# Side-chain replacements in a nanobody against a Rhodobacterales carrier protein

The nanobody covered a mostly helical surface of a carrier domain-containing protein from Rhodobacterales, where exposed hydrophobic side chains lay beside several acidic residues and an arginine. Every verdict on binding came from a prediction, and the structures too were computed rather than measured.

Target sequence: MPENTVSDQAMRAFLRSSVARIAKRPVEEIDDETPIQDYGLTSLEVVILSGSLEDEFGLEIDPALVFEFRTIDLVCERLAGDRG

Starting nanobody: QVQLVETGGGLVQAGGSLRLSCAASGRASSFYMTAWFRQAPGTEREFVALILERDFPLYADSVKGRFVISRDNDKNMAYLQMNSLKSEDTAIYYCGALRQPRTDATNPQDVMSYWGQGTQVTVSS

Predicted starting complex, target first:
Amino acid sequence: MPENTVSDQAMRAFLRSSVARIAKRPVEEIDDETPIQDYGLTSLEVVILSGSLEDEFGLEIDPALVFEFRTIDLVCERLAGDRG
Amino acid sequence: QVQLVETGGGLVQAGGSLRLSCAASGRASSFYMTAWFRQAPGTEREFVALILERDFPLYADSVKGRFVISRDNDKNMAYLQMNSLKSEDTAIYYCGALRQPRTDATNPQDVMSYWGQGTQVTVSS
């Protein structure tokens, strides 16, 4: 129960840093509520991002989830529901 | 070491079809991702299509509805069915593969573990 909150914070931090790395932006500029592709990521880069998330946390992630939910906040919220 | 070899390229009339194949030689297992890129003279290599091991395809907008990517893991093969070909599709087509997802990838072309040597596709009008 409490571990879901800690795992969510780690996932958000990872996604912020990964988006920053791919977009070549300071991590401080990455906002959880801004669409990931608004930072300039291509669709291919989004698929790579979903793979990085899979590798880091040992999950199975459908890249369609990232395209559908679009933001770090909504992606993490959906993944928390799926882990539930 | 894994080697990728593309086949199926050639000369075709506009509106025609070709099927490209990408064979993995050696002790290849399943790949996380197999992708096709293409490069016309004087341009950068551009993404065409990919397929993940869970059969998720992604296509470049320029080929959606005309090209179909597929794979056969038992034969270590990936395929690109190219329909309704246009002169703009003329290029060298390269297959690439990624064995496992990469946590620190930043450039799609640099993420691939393996590349083929390419096969020429020429579409005459």

Numbering is sequential along each chain, not by an antibody scheme, and residues are the binder's unless marked as the target's. In the starting model, framework Phe47 and the CDR2 residues Leu50, Leu52, Phe56 and Leu58 covered a patch that included target Leu44, Val47, Pro63 and Phe67. Arg54 formed a salt bridge with target Glu54, and CDR3 lay across target Arg21, Ile48, Ser52 and Asp55. Each variant was built on, and compared with, the best design so far.

## 1. Thr103 to Ser

Changing Thr103 to Ser in CDR3 increased predicted affinity, and the replacement was kept. Both residues touched target Phe14 and hydrogen-bonded to target Asp55. Serine also packed against target Asp55 and Glu56, and a backbone hydrogen bond moved from target Ser52 to Asp55. Losing the methyl group may have let the loop settle nearer these acids.

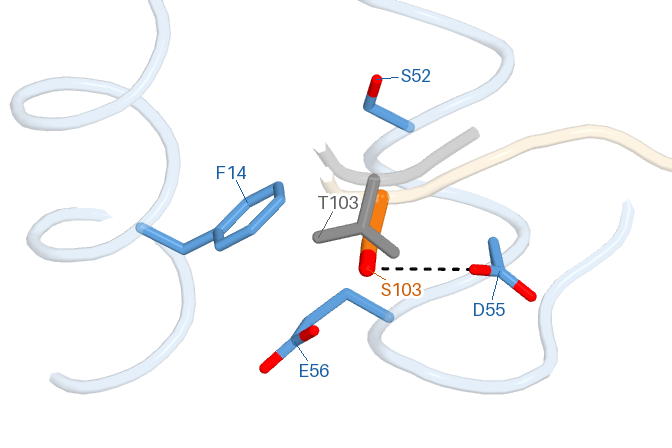
Thr103 to Ser, with the old side chain gray, the new one orange, and target Phe14, Ser52, Asp55 and Glu56 blue. Dashes in these pictures mark polar contacts in a single prediction; the text goes by what most predictions agree on, which may be fewer bonds.

## 2. Ala28 to Thr, Thr34 to Met, Pro57 to Arg, Asp104 to Arg

The calculation favored this combination, which was carried forward. Only position 104, in CDR3, reached the target: aspartate grazed target Arg21, and arginine grazed target Ser52 as well. Ser103 regained its backbone bond to target Ser52, while Tyr32 lost a hydrogen bond to target Glu54. Added positive charge may have suited the acidic surface, but no replacement was isolated.

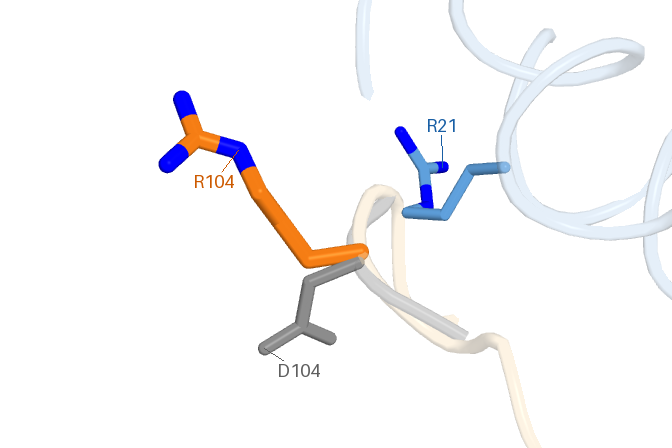
Asp104 to Arg beside target Arg21.

## 3. Thr106 to Tyr

Predicted affinity was essentially unchanged by Thr106 to Tyr in CDR3, so threonine stayed. Threonine rested on target Arg21, whereas tyrosine also reached target Ile22 and hydrogen-bonded to target Ser18. The broader contact brought no evident benefit.

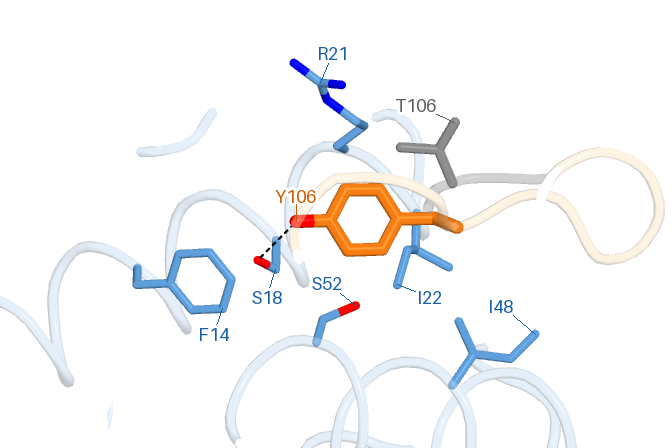
Thr106 to Tyr near target Ser18, Arg21 and Ile22.

## 4. Tyr32 to His, Ser103 to Arg

The modelled interaction got weaker with this pair, which was discarded. Arg103 formed salt bridges with target Asp55 and Glu56 but gave up serine's backbone hydrogen bonds and contact with target Phe14. In CDR1, His32 retained only a light touch on target Glu54. Close fit at 103 may have mattered more than charge pairing.

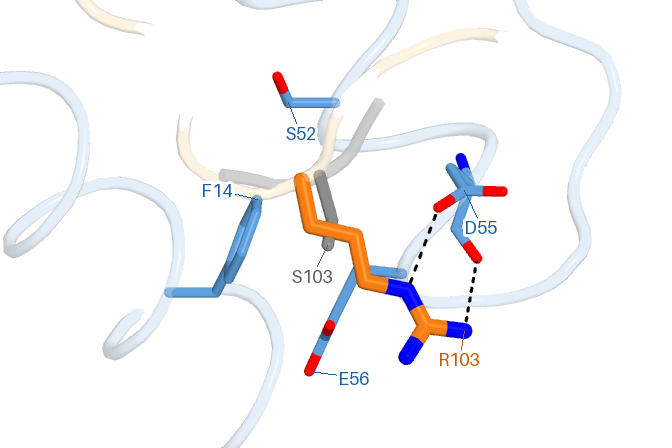
Ser103 to Arg among target Phe14, Ser52, Asp55 and Glu56.

## 5. Phe31 to Pro, Arg54 to Thr, Pro108 to Ile, Met112 to Leu

Together these replacements had a negative predicted effect and were dropped. In CDR3, Ile108 kept proline's contact with target Leu44 but not with target Ile48, and Thr54 lost a marginal approach to target Glu60. Positions 31 and 112 had no stable contacts before or after, leaving the cause unresolved.

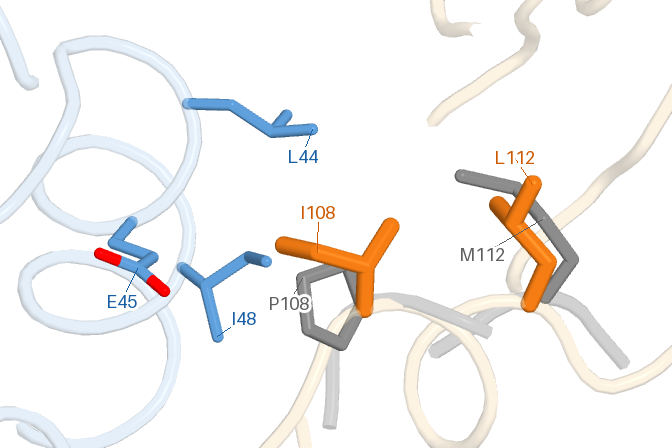
Pro108 to Ile and Met112 to Leu, with target Leu44, Glu45 and Ile48.

## 6. Phe56 to Met

Phe56 to Met in CDR2 was predicted to diminish binding sharply and was rejected. The ring had spanned target Val47, Pro63, Ala64 and Phe67, of which methionine reached only Pro63. A flexible hydrophobic chain apparently could not substitute for a broad, flat one on this patch.

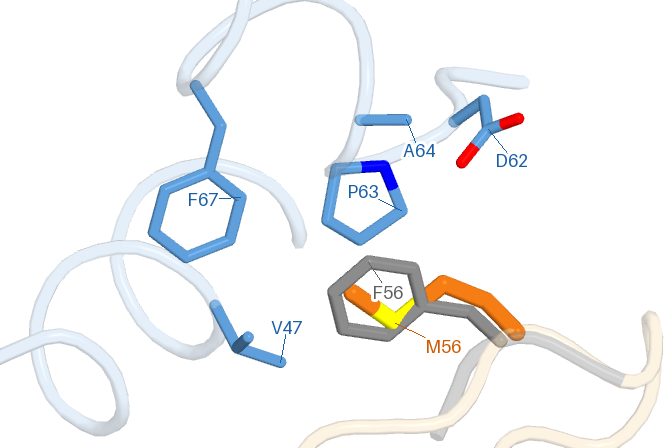
Phe56 to Met against target Val47, Pro63, Ala64 and Phe67.

## 7. Arg54 to Asn

Arg54 to Asn in CDR2 was neutral in the calculation and was not adopted. In the best design so far, arginine merely brushed target Glu60, and asparagine did likewise with target Asp62, exchanging one marginal contact for another.

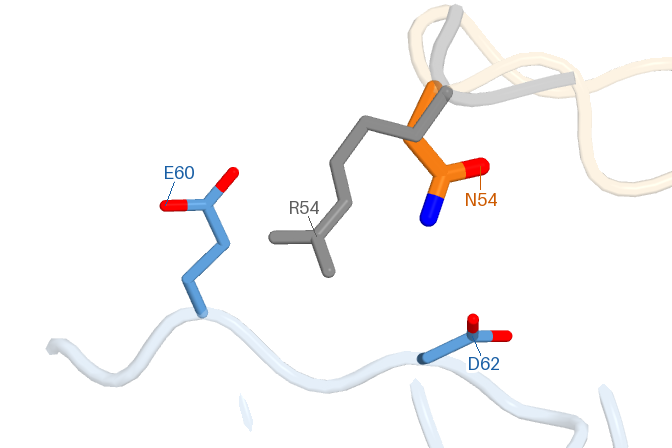
Arg54 to Asn near target Glu60 and Asp62.

## 8. Arg54 to Thr

Arg54 to Thr alone left predicted affinity about level, and arginine was retained. Threonine made no lasting contact, so the faint one with target Glu60 seemed dispensable. The loss in variant 5 therefore probably involved its other replacements.

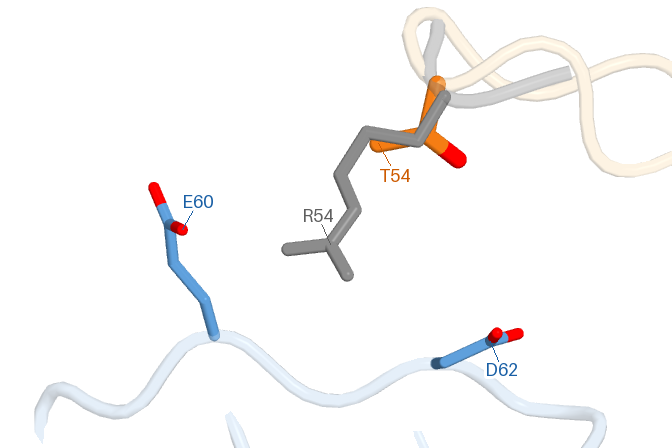
Arg54 to Thr near target Glu60 and Asp62.

## 9. Ala105 to Pro, Pro108 to Ile

This CDR3 pair was predicted to boost binding and was kept. Ile108 again touched only target Leu44, but Pro105 now packed against target Ile48, which alanine had only skimmed. Nearby, Arg104 gained a salt bridge and Ser103 a hydrogen bond to target Glu56, although Thr106 lost its packing with target Arg21. Relocating the proline may have reshaped the loop.

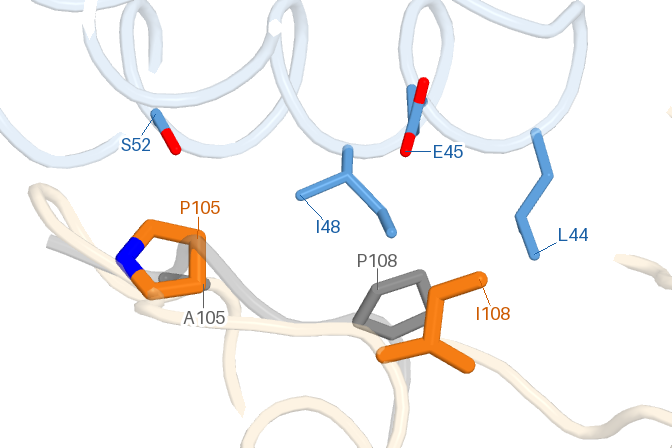
Ala105 to Pro and Pro108 to Ile, with target Leu44, Ile48 and Ser52.

## 10. Leu52 to Met, Arg54 to Leu

Predicted affinity decreased with these CDR2 replacements, and neither was kept. Met52 preserved leucine's contacts with target Val47 and Pro63. Arg54, however, had by now recovered its salt bridge to target Glu54, and Leu54 had no stable partner. That could explain why removing arginine appeared costly here but not earlier, although methionine may have contributed.

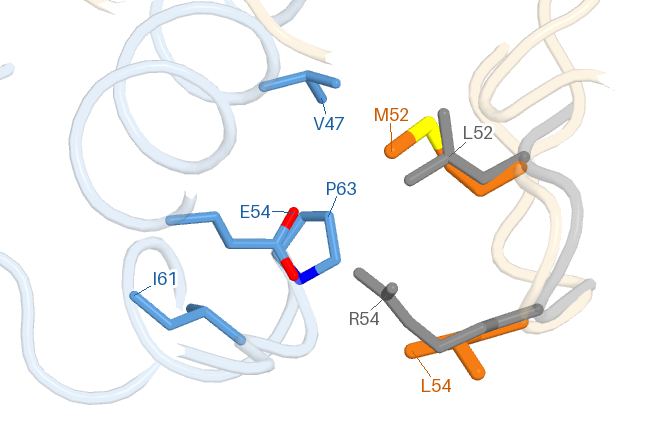
Leu52 to Met and Arg54 to Leu, with target Val47, Glu54 and Pro63.

## 11. Leu52 to Phe, Pro101 to Val, Arg104 to Tyr, Val111 to Tyr

The calculation strongly disfavored this set, and it was abandoned. The original residues had contacted target Val47, Ile48, Gly51 and Glu56, among others. The variant could not be placed reliably, so its contacts were unknown, and crowding by the added rings remained conjecture.

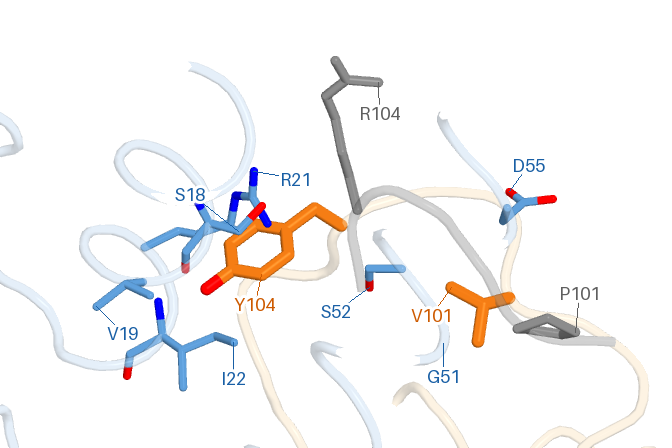
Arg104 to Tyr and Pro101 to Val, laid onto the earlier design's pose near target Arg21, Gly51, Ser52 and Asp55.

## 12. Phe56 to Trp, Leu58 to Phe, Arg102 to His, Val111 to Tyr

With these replacements the modelled interaction became much weaker, and none was retained. Trp56 touched target Asp62 and Ala64 but lost target Val47, Pro63 and Phe67. Position 58 shifted from target Ser43 and Leu44 to target Val47 and Phe67. His102 and Tyr111 kept their predecessors' contacts, suggesting disturbed CDR2 packing, though Ser103 also lost hydrogen bonds.

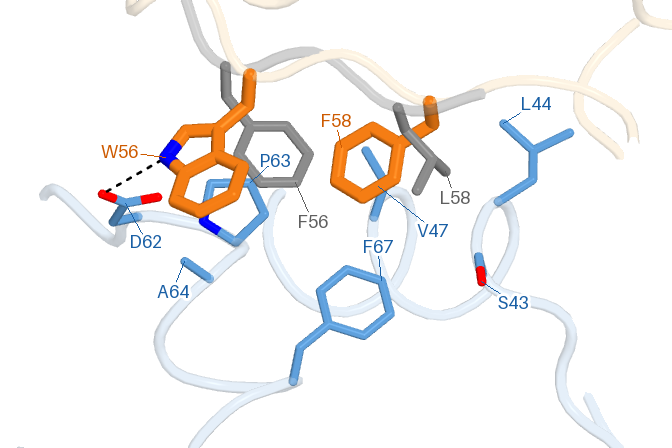
Phe56 to Trp and Leu58 to Phe over target Leu44, Val47, Pro63 and Phe67.

## 13. Arg102 to Lys

Arg102 to Lys in CDR3 made no appreciable difference to predicted binding and was not taken up. Both residues hydrogen-bonded to target Ser52 through the backbone, which plausibly made the side-chain exchange harmless.

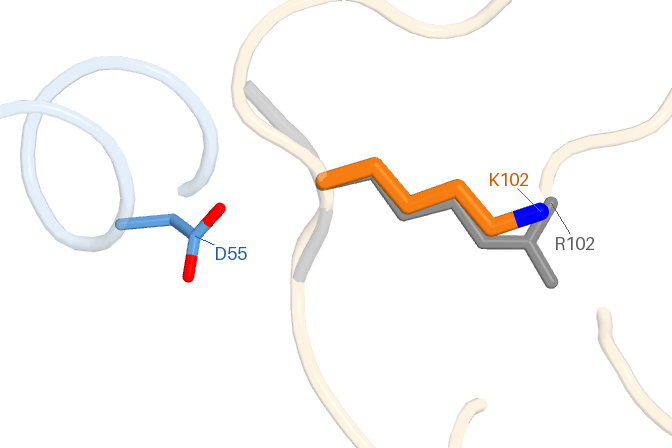
Arg102 to Lys beside target Asp55.

## 14. Phe56 to Leu, Arg104 to Trp

The predicted effect of this pair was strongly negative, and it was rejected. No dependable binding geometry emerged. The replacements removed both the ring covering the patch around target Pro63 and the charge paired with target Glu56, and either loss could have mattered.

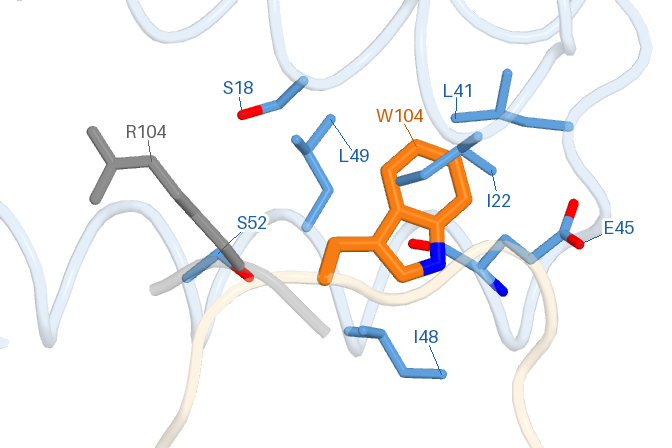
Arg104 to Trp, laid onto the earlier design's pose near target Ile22, Ile48 and Ser52.

## 15. Asp55 to Gly, Ile108 to Phe

The modelled interaction got stronger with this pair, and both were carried forward. Phe108 left target Leu44 for target Ile22 and Ile48, a nonpolar surface suited to a ring. Binder position 55, in CDR2, made no stable contact either way, but glycine removed a negative charge and added flexibility, so the credit could not be assigned.

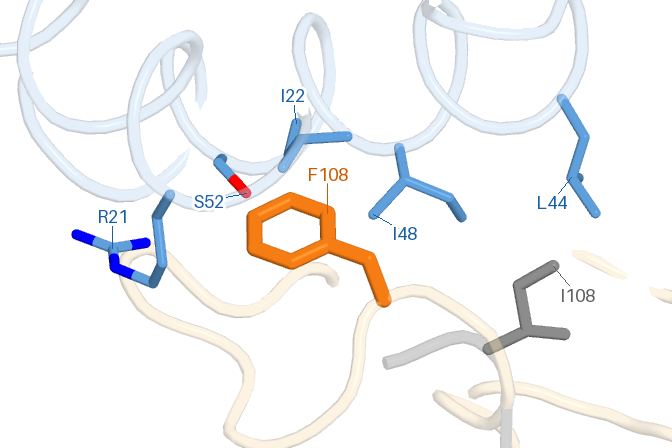
Ile108 to Phe among target Ile22, Leu44 and Ile48.

## 16. Tyr32 to Ala, Leu58 to Tyr, Arg102 to Lys, Ser103 to Gly

Predicted affinity fell steeply for this combination, which was discarded. Its placement was too uncertain to read contacts. Leu58 had packed against target Ser43 and Leu44, and Ser103 had hydrogen-bonded to target Asp55 and Glu56, making their loss a likelier cause than the previously neutral lysine.

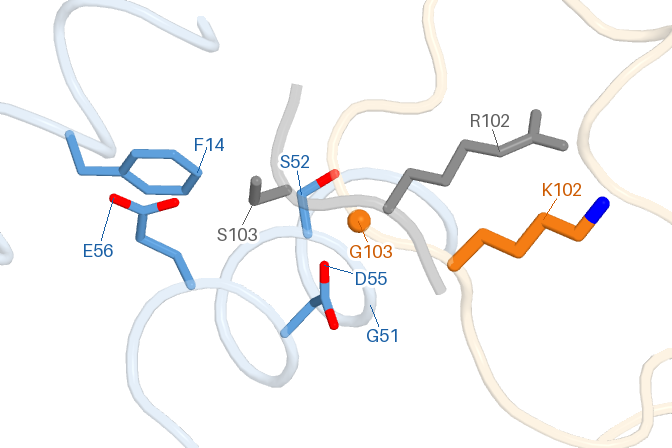
Ser103 to Gly and Arg102 to Lys, with target Phe14, Ser52, Asp55 and Glu56.

## 17. Leu50 to Phe, Ser103 to Gly

These replacements were heavily disfavored by the calculation and were dropped. Gly103 made only a backbone bond to target Ser52, losing serine's contacts with target Phe14, Asp55 and Glu56. In CDR2, Phe50 reached target Leu44 as well as Val47, while Phe47 and Phe56 lost those respective partners. The larger ring may have displaced its neighbors.

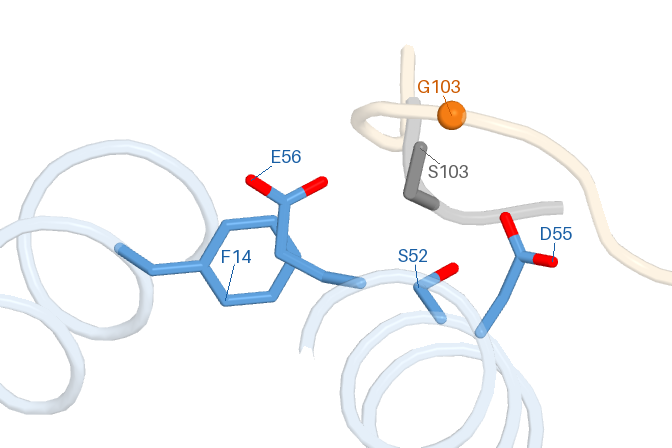
Ser103 to Gly among target Phe14, Ser52, Asp55 and Glu56.

## 18. Arg54 to Tyr, Phe108 to Tyr

The paired tyrosines were predicted to diminish binding and were not kept. Tyr54 preserved the bond to the backbone of target Ile61 but reduced the salt bridge with target Glu54 to a hydrogen bond. Tyr108 retained phenylalanine's packing, touched target Glu45 and hydrogen-bonded to target Arg21. The lost charge pair or the cost of desolvating a hydroxyl may have outweighed these gains.

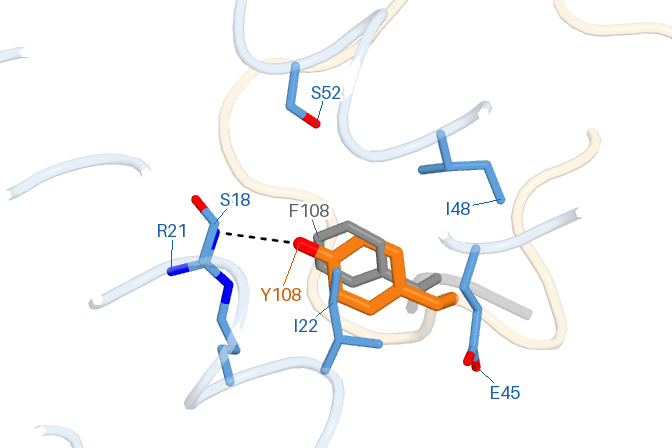
Phe108 to Tyr near target Arg21, Ile22, Glu45 and Ile48.

## The resulting design and the target's preferences

Variant 15 was the best overall, with far stronger predicted binding than the start and a confidently modelled interface. Its new residues were Thr28, Met34, Gly55, Arg57, Ser103, Arg104, Pro105 and Phe108.

Final nanobody: QVQLVETGGGLVQAGGSLRLSCAASGRTSSFYMMAWFRQAPGTEREFVALILERGFRLYADSVKGRFVISRDNDKNMAYLQMNSLKSEDTAIYYCGALRQPRSRPTNFQDVMSYWGQGTQVTVSS

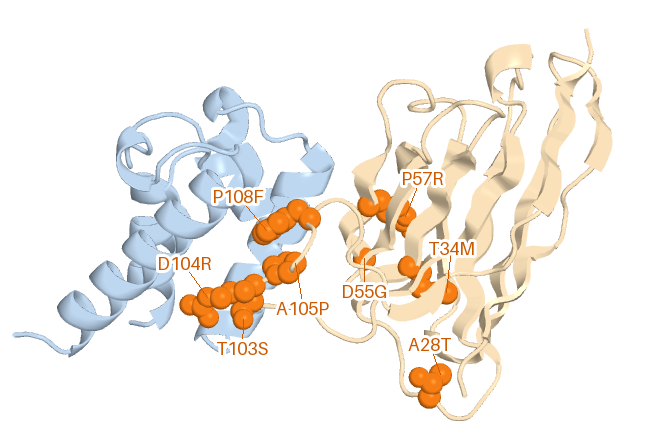
The final complex, with the target pale blue, the binder pale orange and side chains that differ from the start as orange spheres.

The predictions favored closely fitted hydrophobic cover for target Leu44, Val47, Pro63 and Phe67, supplied by Phe37, Phe47, Leu50, Leu52, Phe56 and Leu58. Evidence was clearest for phenylalanine at 56. At the edge, arginine at 54 appeared useful when it paired with target Glu54.

In CDR3, they favored a small hydroxyl side chain, serine, at 103 against target Phe14, Asp55 and Glu56. Favored combinations also placed a positive charge at 104 beside target Glu56, proline at 105, and a nonpolar ring at 108 on target Ile22 and Ile48. Pro101 and Val111 added packing, while position 102 bonded through its backbone and accepted lysine.

The calculations argued against replacing Phe56, and against combinations that put glycine or arginine at 103 or aromatic residues at 50, 52, 58, 104 or 111. Extra contacts alone did not ensure higher predicted affinity.